# Designing a minibinder for the small subunit of nitrite reductase

The target is the small subunit of nitrite reductase [NAD(P)H] from Bacillota, or possibly one domain of it: MLTKIQVARLDEIDRLGARTVTIGDREVAIFRLSDGTVRALENRCPHKAGRLSEGMVCGAAVHCPLHDWKIDLNSGQVREPDHGQVTVYETEIDEKDGAIYISL

The starting binder is a minibinder of 65 residues: MELIEFIFYDKKTGEIIDTVIIDESKEEESISLIKNGYFKIKDVNGEIHYLARKDFYYRAKEVEN

Predicted complex (target, then binder):
């Protein structure tokens, strides 16, 4: 059973910024890209568990704050020359109030 | 032309250490991670800013040209 959970509003997240939310024992990072769209990922770099929400967003990627790993925010894939995967959550935005939902 | 203003703060003190304005359409061209853990950021005037990955947090916002 998938559950849709409101995790933030657009006006709570700066462009090129992130917000974290904890759902159960999962920490999720909600990134807002320069075009205003959002991406939701597990807030844990696969290398050494760096908090991706503290990284620098550039385009559709985030640089892990602990090491130079670059995580694709669309796919969750670590970009070459490194490798790994971060869980990506589907997002939905209510246009009327800017509420951001994720499906778990 | 849409611009993005970055304000970089020292993680330990919260003081502003740099402010950089980039062209939004050139975001990926303007920002790169270089060897030794520095971000190299080219501003709209072509000036180069270096920021150590471990030393900062930042806020970004759209600004009017």
């Amino acid at each position: 059973m998938l559950t849709k959970i409101q995790v933030a509003r657009l006006d709570e997240i700066d462009r090129l910024g992130a917000r974290t939310v904890t759902i159960g024992d999962r920490e999720v990072a909600i990134f807002r890209l320069s075009d205003g769209t959002v991406r939701a990922l597990e807030n844990r770099c696969p290398h050494k568990a760096g908090r991706l929400s503290e990284g620098m967003v550039c385009g559709a990627a985030v640089h892990c704050p602990l090491h130079d790993w670059k995580i694709d925010l669309n796919s969750g894939q670590v970009r070459e020359p490194d490798h790994g995967q971060v869980t990506v959550y589907e997002t939905e935005i209510d246009e009327k109030d800017g509420a951001i939902y994720i499906s778990l | 032309m849409e611009l993005i203003e970055f304000i970089f703060y020292d993680k330990k003190t919260g003081e502003i250490i740099d402010t950089v304005i980039i062209d939004e359409s050139k975001e990926e061209e303007s920002i790169s991670l270089i060897k030794n853990g520095y971000f190299k950021i080219k501003d709209v005037n072509g000036e180069i800013h270096y920021l150590a990955r471990k030393d900062f947090y930042y806020r970004a916002k759209e600004v009017e040209n």

The site centres on the target's strand residues M56, V57, C58 and H63, with L16 and the loop residues P65 and L66 adding nonpolar surface. Polar and charged groups at the site include D14, R15, S34, D68, K70 and R79.

All structures and effects on binding described here come from computer prediction, and none from laboratory measurement. Each variant is compared with the baseline, the best design up to that point. The first baseline is the starting binder, which has no reliable placement on the target.

## 1. L33->M

Introducing L33->M is predicted to lower binding to the target. The replacement, in the binder's third strand, exchanges a branched hydrophobic side chain for a longer, more flexible one. Neither version docks convincingly, so there are no contacts to explain the decline. The starting binder remains the baseline.

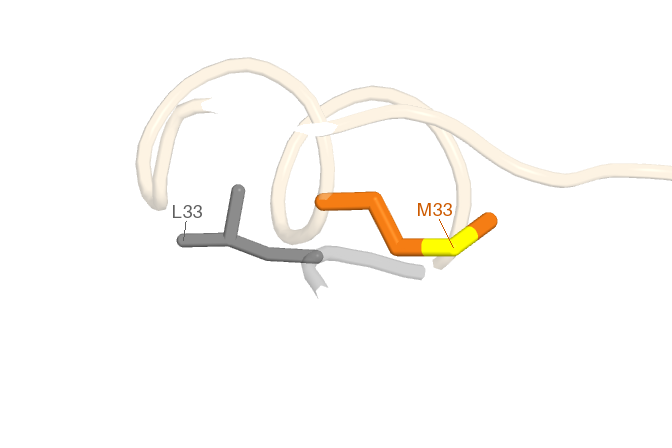
L33->M is shown with the old side chain in gray and the new in orange; target residues, blue in these close-ups, are too distant to be drawn here. Each close-up shows one of several predicted models, with close polar atoms joined by dashes; a bond that most other predictions lack is treated as absent in the text.

## 2. I4->E

Next comes I4->E, and the resulting binder is predicted to hold the target more loosely than the baseline. A hydrophobic side chain in the binder's first strand becomes an acid. Isoleucine generally suits strands better than glutamate does, but with both placements uncertain the cause cannot be traced to the interface. The replacement is dropped.

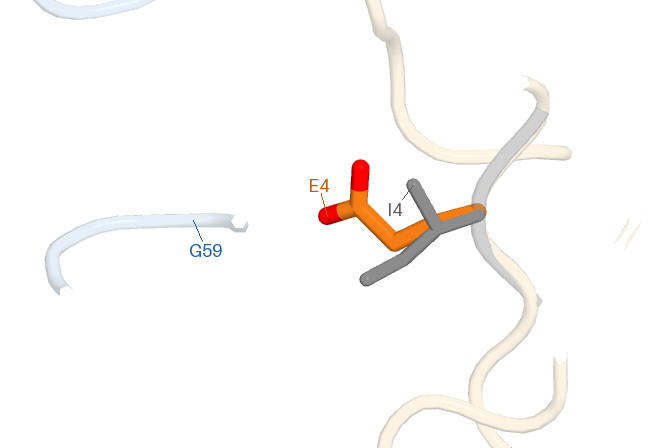
I4->E is shown near the target's G59.

## 3. E27->S, E28->D and F39->W

The likely effect of E27->S, E28->D and F39->W together is that binding gets much stronger. For the first time, the binder takes up a well-defined position on the target.

In a binder loop, S27 rests against the target's C58 and hydrogen bonds to the backbone of G59. Its neighbour D28 lies against the target's K70 and forms a salt bridge with R79. In the binder's fourth strand, W39 covers the target's M56, H63 and P65.

Each residue has a plausible advantage. Serine is small enough to approach a backbone closely, aspartate keeps the negative charge on a shorter tether, and tryptophan offers a broader ring surface than phenylalanine. Because they arrive together, none can be singled out. All three enter the new baseline.

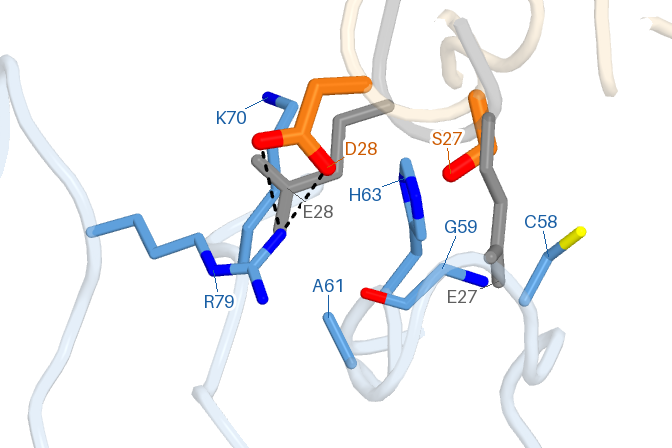
E27->S and E28->D are shown with the target's C58, G59, A61, H63, K70 and R79.

## 4. F8->L and R59->K

With F8->L and R59->K, the modelled binder appears to bind the target less tightly. F8, in the binder's first strand, lies against the target's M56, whereas L8 makes no lasting contact. In the binder's sixth strand, K59 keeps the salt bridge that R59 makes with the target's D14.

Aromatic rings pair well with methionine, so the missing phenylalanine is the more natural suspect, although this variant does not separate the two changes. Neither is carried forward.

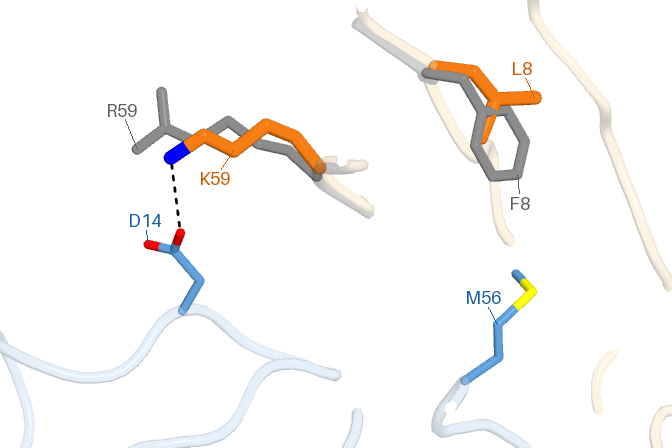
R59->K and F8->L are shown with the target's D14 and M56.

## 5. I4->V and D28->P

Following I4->V and D28->P, the complex shows impaired binding in the prediction. The binder's V4 still touches the target's L16, as I4 does. Proline at binder position 28, however, gives up both the packing against the target's K70 and the salt bridge with R79.

Elsewhere, the binder's F6 gains contact with the target's L16, and the binder's I31 with the target's C58. This extra packing seems not to offset the lost charge pair, though proline's restriction of the loop or the smaller valine could also contribute. The baseline stands.

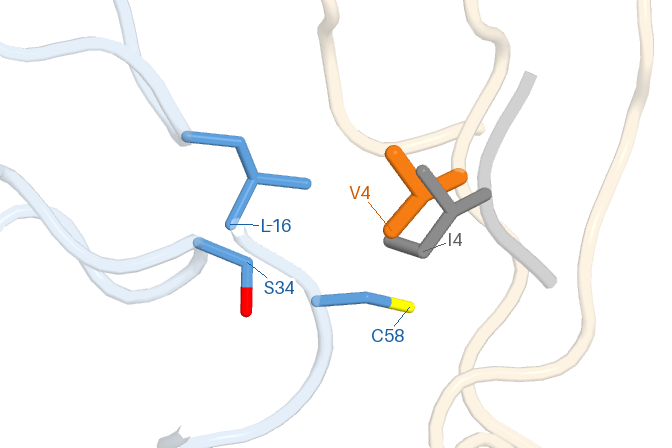
I4->V is shown with the target's L16, S34 and C58.

## 6. L33->I

Introducing L33->I is expected to lower binding to the target. In the baseline, the binder's L33 nestles against the target's P65, L66 and D68, and its backbone hydrogen bonds to D68. I33 retains only the contact with P65.

The two side chains are isomers, so this is probably a matter of shape. Isoleucine branches right beside the backbone, which may keep the strand from settling against the target's loop. Leucine stays.

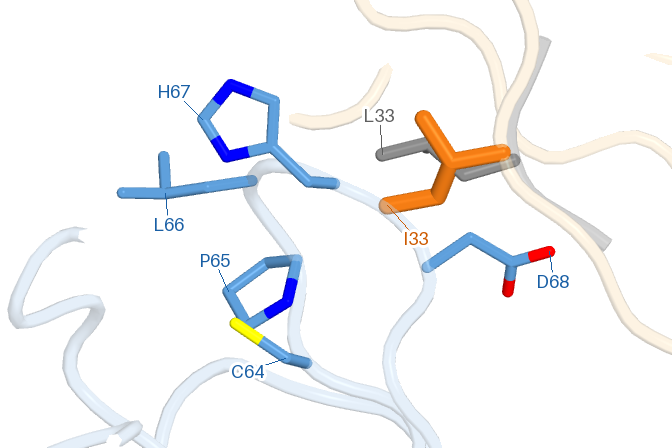
L33->I is shown with the target's C64, P65, L66, H67 and D68.

## 7. S27->R and Y58->D

This variant combines S27->R and Y58->D, and it is predicted to be a far looser binder than the baseline. It no longer docks reliably. In the baseline, the binder's Y58, in the sixth strand, hydrogen bonds to the target's backbone at L16 and V57 while packing against M56.

Aspartate has neither tyrosine's reach nor its ring. Arginine, meanwhile, may be too bulky for the place where the binder's S27 meets the target's C58 and G59. Either could account for the result, and both are discarded.

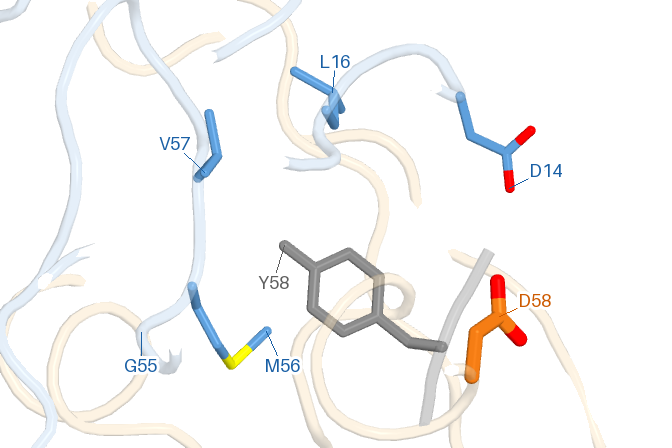
Y58->D is shown with the target's D14, L16, G55, M56 and V57.

## 8. E24->L, W39->Y and R59->M

The likely effect of E24->L, W39->Y and R59->M is that binding gets much weaker, and the binder's placement becomes uncertain. The binder's loop residue E24 normally lies against the target's C58 and G59, with hydrogen bonds to S34 and the G59 backbone. Leucine's side chain cannot form such bonds.

Methionine at binder position 59 cannot make a salt bridge with the target's D14, and tyrosine at binder position 39 offers less surface to the target's M56, H63 and P65. The loss cannot be divided among the three, and the baseline is kept.

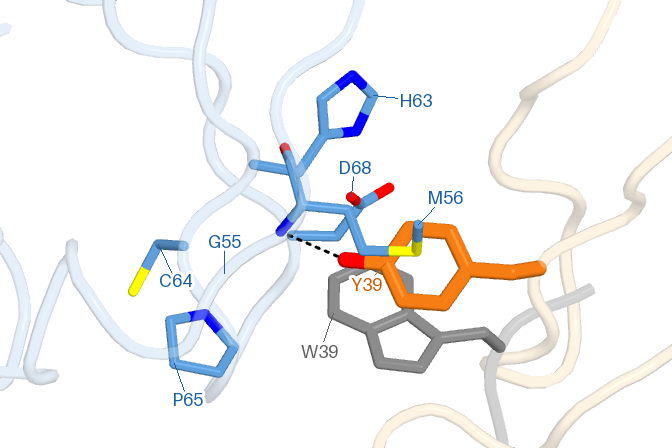
W39->Y is shown with the target's G55, M56, H63, C64, P65 and D68.

## 9. I31->Q

With I31->Q, the binder appears to bind far less tightly in the model, and no dependable docking remains. The binder's I31, in the third strand, packs against the target's M56 and H63 and makes a backbone hydrogen bond to H63.

Glutamine could in principle make the same backbone bond, which points to the side chain as the problem. A flexible polar amide is probably a poor substitute for a compact, strand-favouring hydrophobe next to methionine. Since this replacement is made alone, it is direct evidence for keeping I31.

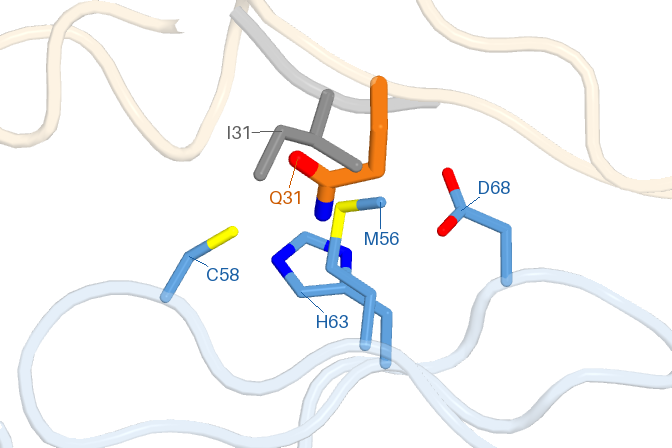
I31->Q is shown with the target's M56, C58, H63 and D68.

## 10. E24->G, L33->V and E62->V

Following E24->G, L33->V and E62->V, the complex shows severely impaired binding in the prediction and loses its defined arrangement. Glycine removes the binder's E24 side chain, which serves the region around the target's S34, C58 and G59. Valine at binder position 33 branches like isoleucine and is shorter still, so it may fit the target's P65 and L66 poorly.

The binder's E62, in the sixth strand, only grazes the target's S34 and D35, making it a less obvious cause. None of the three is retained.

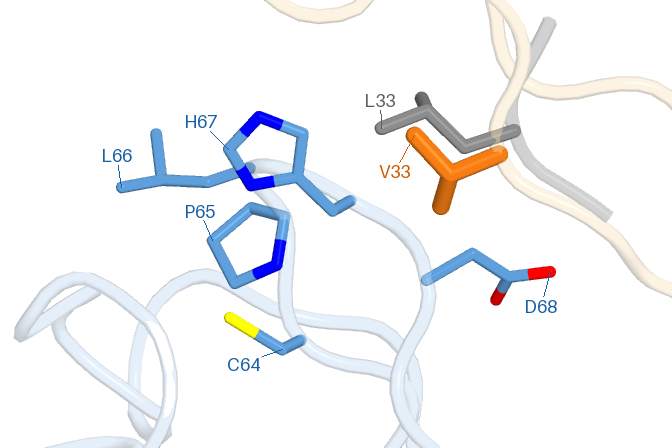
L33->V is shown with the target's C64, P65, L66, H67 and D68.

## 11. I22->V and W39->N

Introducing I22->V and W39->N is predicted to lower binding sharply, leaving no trustworthy placement. The binder's I22, in the second strand, touches the target's C58, and valine trims it by one carbon. Asparagine is a more drastic change, putting a small polar group where the binder's W39 spans the target's M56, H63 and P65.

Designs with phenylalanine, tyrosine or asparagine at position 39 all fail to dock clearly. This suggests that tryptophan matters, although no comparison changes it alone. The baseline is unchanged.

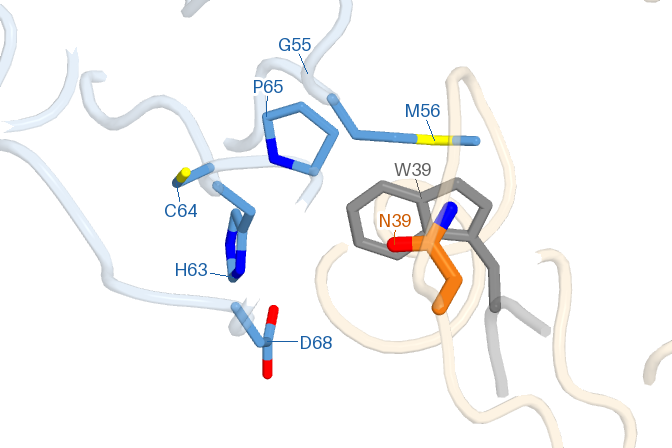
W39->N is shown with the target's G55, M56, H63, C64, P65 and D68.

## 12. E24->P, Y58->K and R59->K

Here E24->P, Y58->K and R59->K are evaluated, and the result is predicted to be a far looser binder, again without a settled position. Proline removes the hydrogen-bonding side chain of the binder's E24 and constrains its loop. Lysine at binder position 58 has length, but no ring to lay against the target's M56.

R59->K preserves the bridge to the target's D14 in variant 4, so the other two replacements are the likelier causes. All three are set aside.

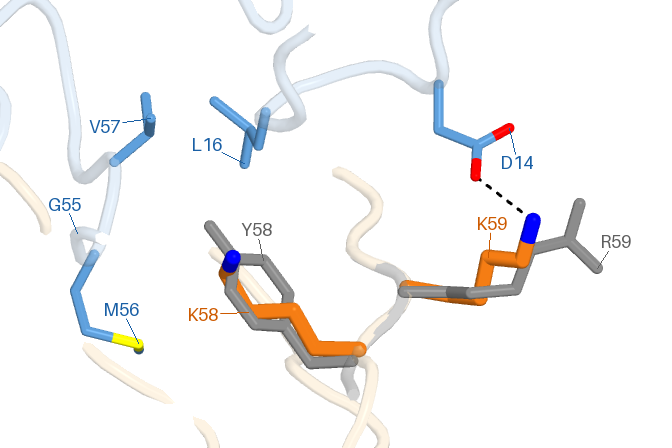
Y58->K and R59->K are shown with the target's D14, L16, G55, M56 and V57.

## 13. R53->H

The likely effect of R53->H is that binding gets stronger. The binder's R53, in a loop, packs against the target's P65 and hydrogen bonds to its backbone. H53 keeps the packing but loses the hydrogen bond.

The contacts alone do not explain the gain. One possibility is that a compact ring rests against proline with less loss of freedom than a long arginine does. H53 joins the baseline.

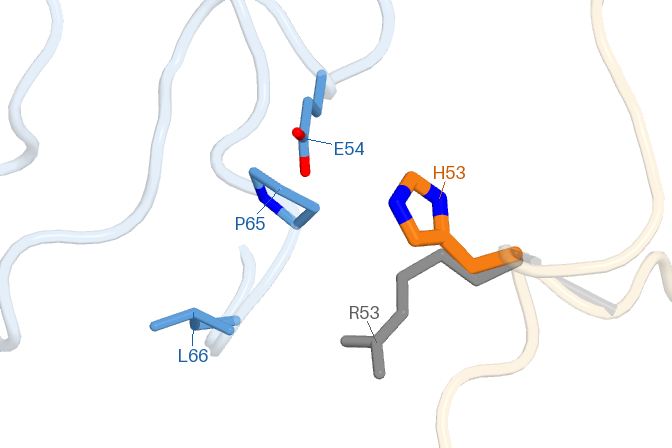
R53->H is shown with the target's E54, P65 and L66.

## 14. Y58->T

With Y58->T, the modelled binder appears to bind far less tightly and can no longer be placed with confidence. Threonine keeps a hydroxyl group and suits a strand. It is probably too short, however, to reach the target's backbone at L16 and V57, and it lacks a ring to cover M56.

This replacement isolates the position that variants 7 and 12 change in combination. All three results fit a need for tyrosine's particular shape, and the binder keeps Y58.

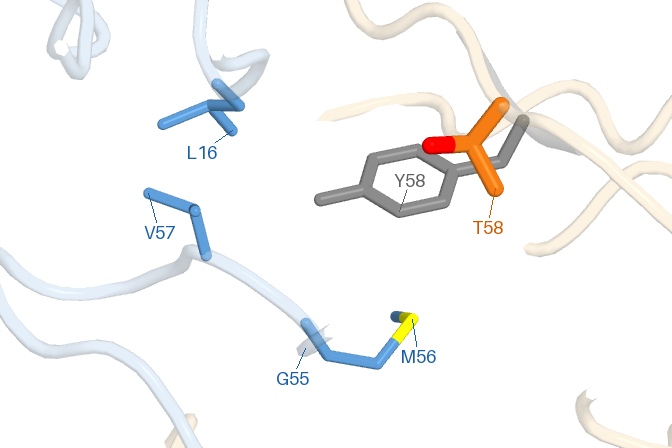
Y58->T is shown with the target's L16, G55, M56 and V57.

## 15. E62->I

Following E62->I, the complex shows essentially unchanged binding in the prediction. The binder's E62 just brushes the target's S34, while I62 packs against R15 and S34. A hydrophobic side chain may have little to gain on this polar patch, so added contact need not mean added affinity. The baseline keeps E62.

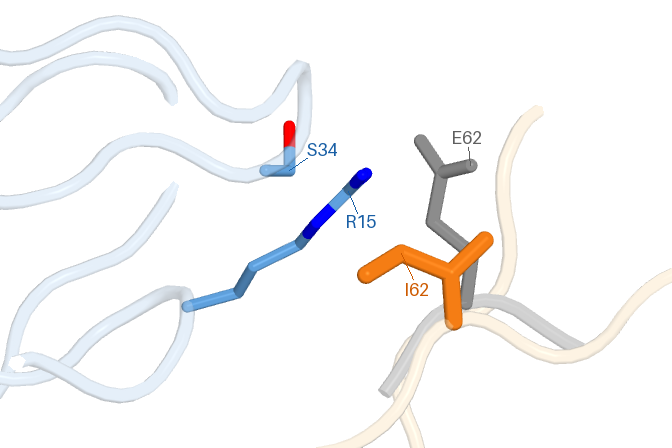
E62->I is shown with the target's R15 and S34.

## 16. E2->K and R59->K

Introducing E2->K and R59->K is predicted to raise binding to the target. Near the binder's N-terminus, E2 has no lasting contact, whereas K2 hydrogen bonds to the target's S34. The binder's K59 maintains the salt bridge with the target's D14.

The new hydrogen bond is a plausible source of the gain, but neither replacement is tested alone. The result does show that K59 is tolerated, which strengthens the suspicion against F8->L in variant 4. Both replacements are kept.

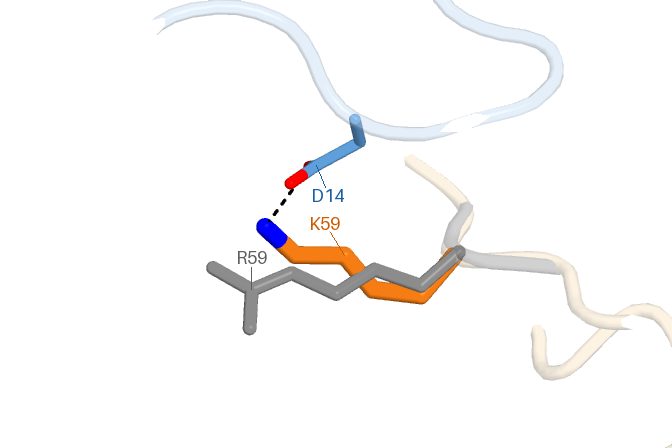
R59->K is shown with the target's D14.

## The resulting design

The best design overall is variant 16, which carries E2->K, E27->S, E28->D, F39->W, R53->H and R59->K. It has a confidently modelled interface and is predicted to bind far better than the starting binder.

Its sequence is: MKLIEFIFYDKKTGEIIDTVIIDESKSDESISLIKNGYWKIKDVNGEIHYLAHKDFYYKAKEVEN

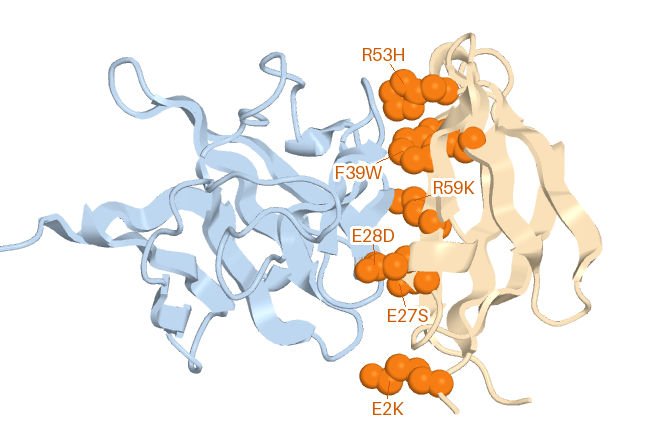
The whole final complex is shown with the target in pale blue, the binder in pale orange and the side chains that differ from the start as orange spheres.

## What this target wants from a binder

The predictions favor hydrophobic and aromatic cover for the target's M56, supplied by the binder's F6, F8, I31, W39, I41 and Y58. The binder's I4 and A60 extend this to the target's L16, and its L33, W39 and H53 meet the target's P65. Single replacements give the firmest guidance: a hydrophobic isoleucine at 31, leucine at 33, histidine over arginine at 53, and tyrosine at 58, which reaches the target's backbone.

Around this core, the predictions favor polar partners, though the evidence comes from combined replacements. The binder's E24 and small S27 bond to the target's G59 backbone, and its K2 and E24 to the target's S34. An acid at binder position 28 pairs with the target's R79, and a base at 59 with the target's D14.

The changes to avoid, by these predictions, are a polar residue at 31, branching beside the backbone at 33, and loss of the tyrosine at 58. Smaller side chains at 8 or 39, and removal of the acids at 24 or 28, also accompany weaker predicted binding. Extra hydrophobic contact at position 62 brings no evident benefit.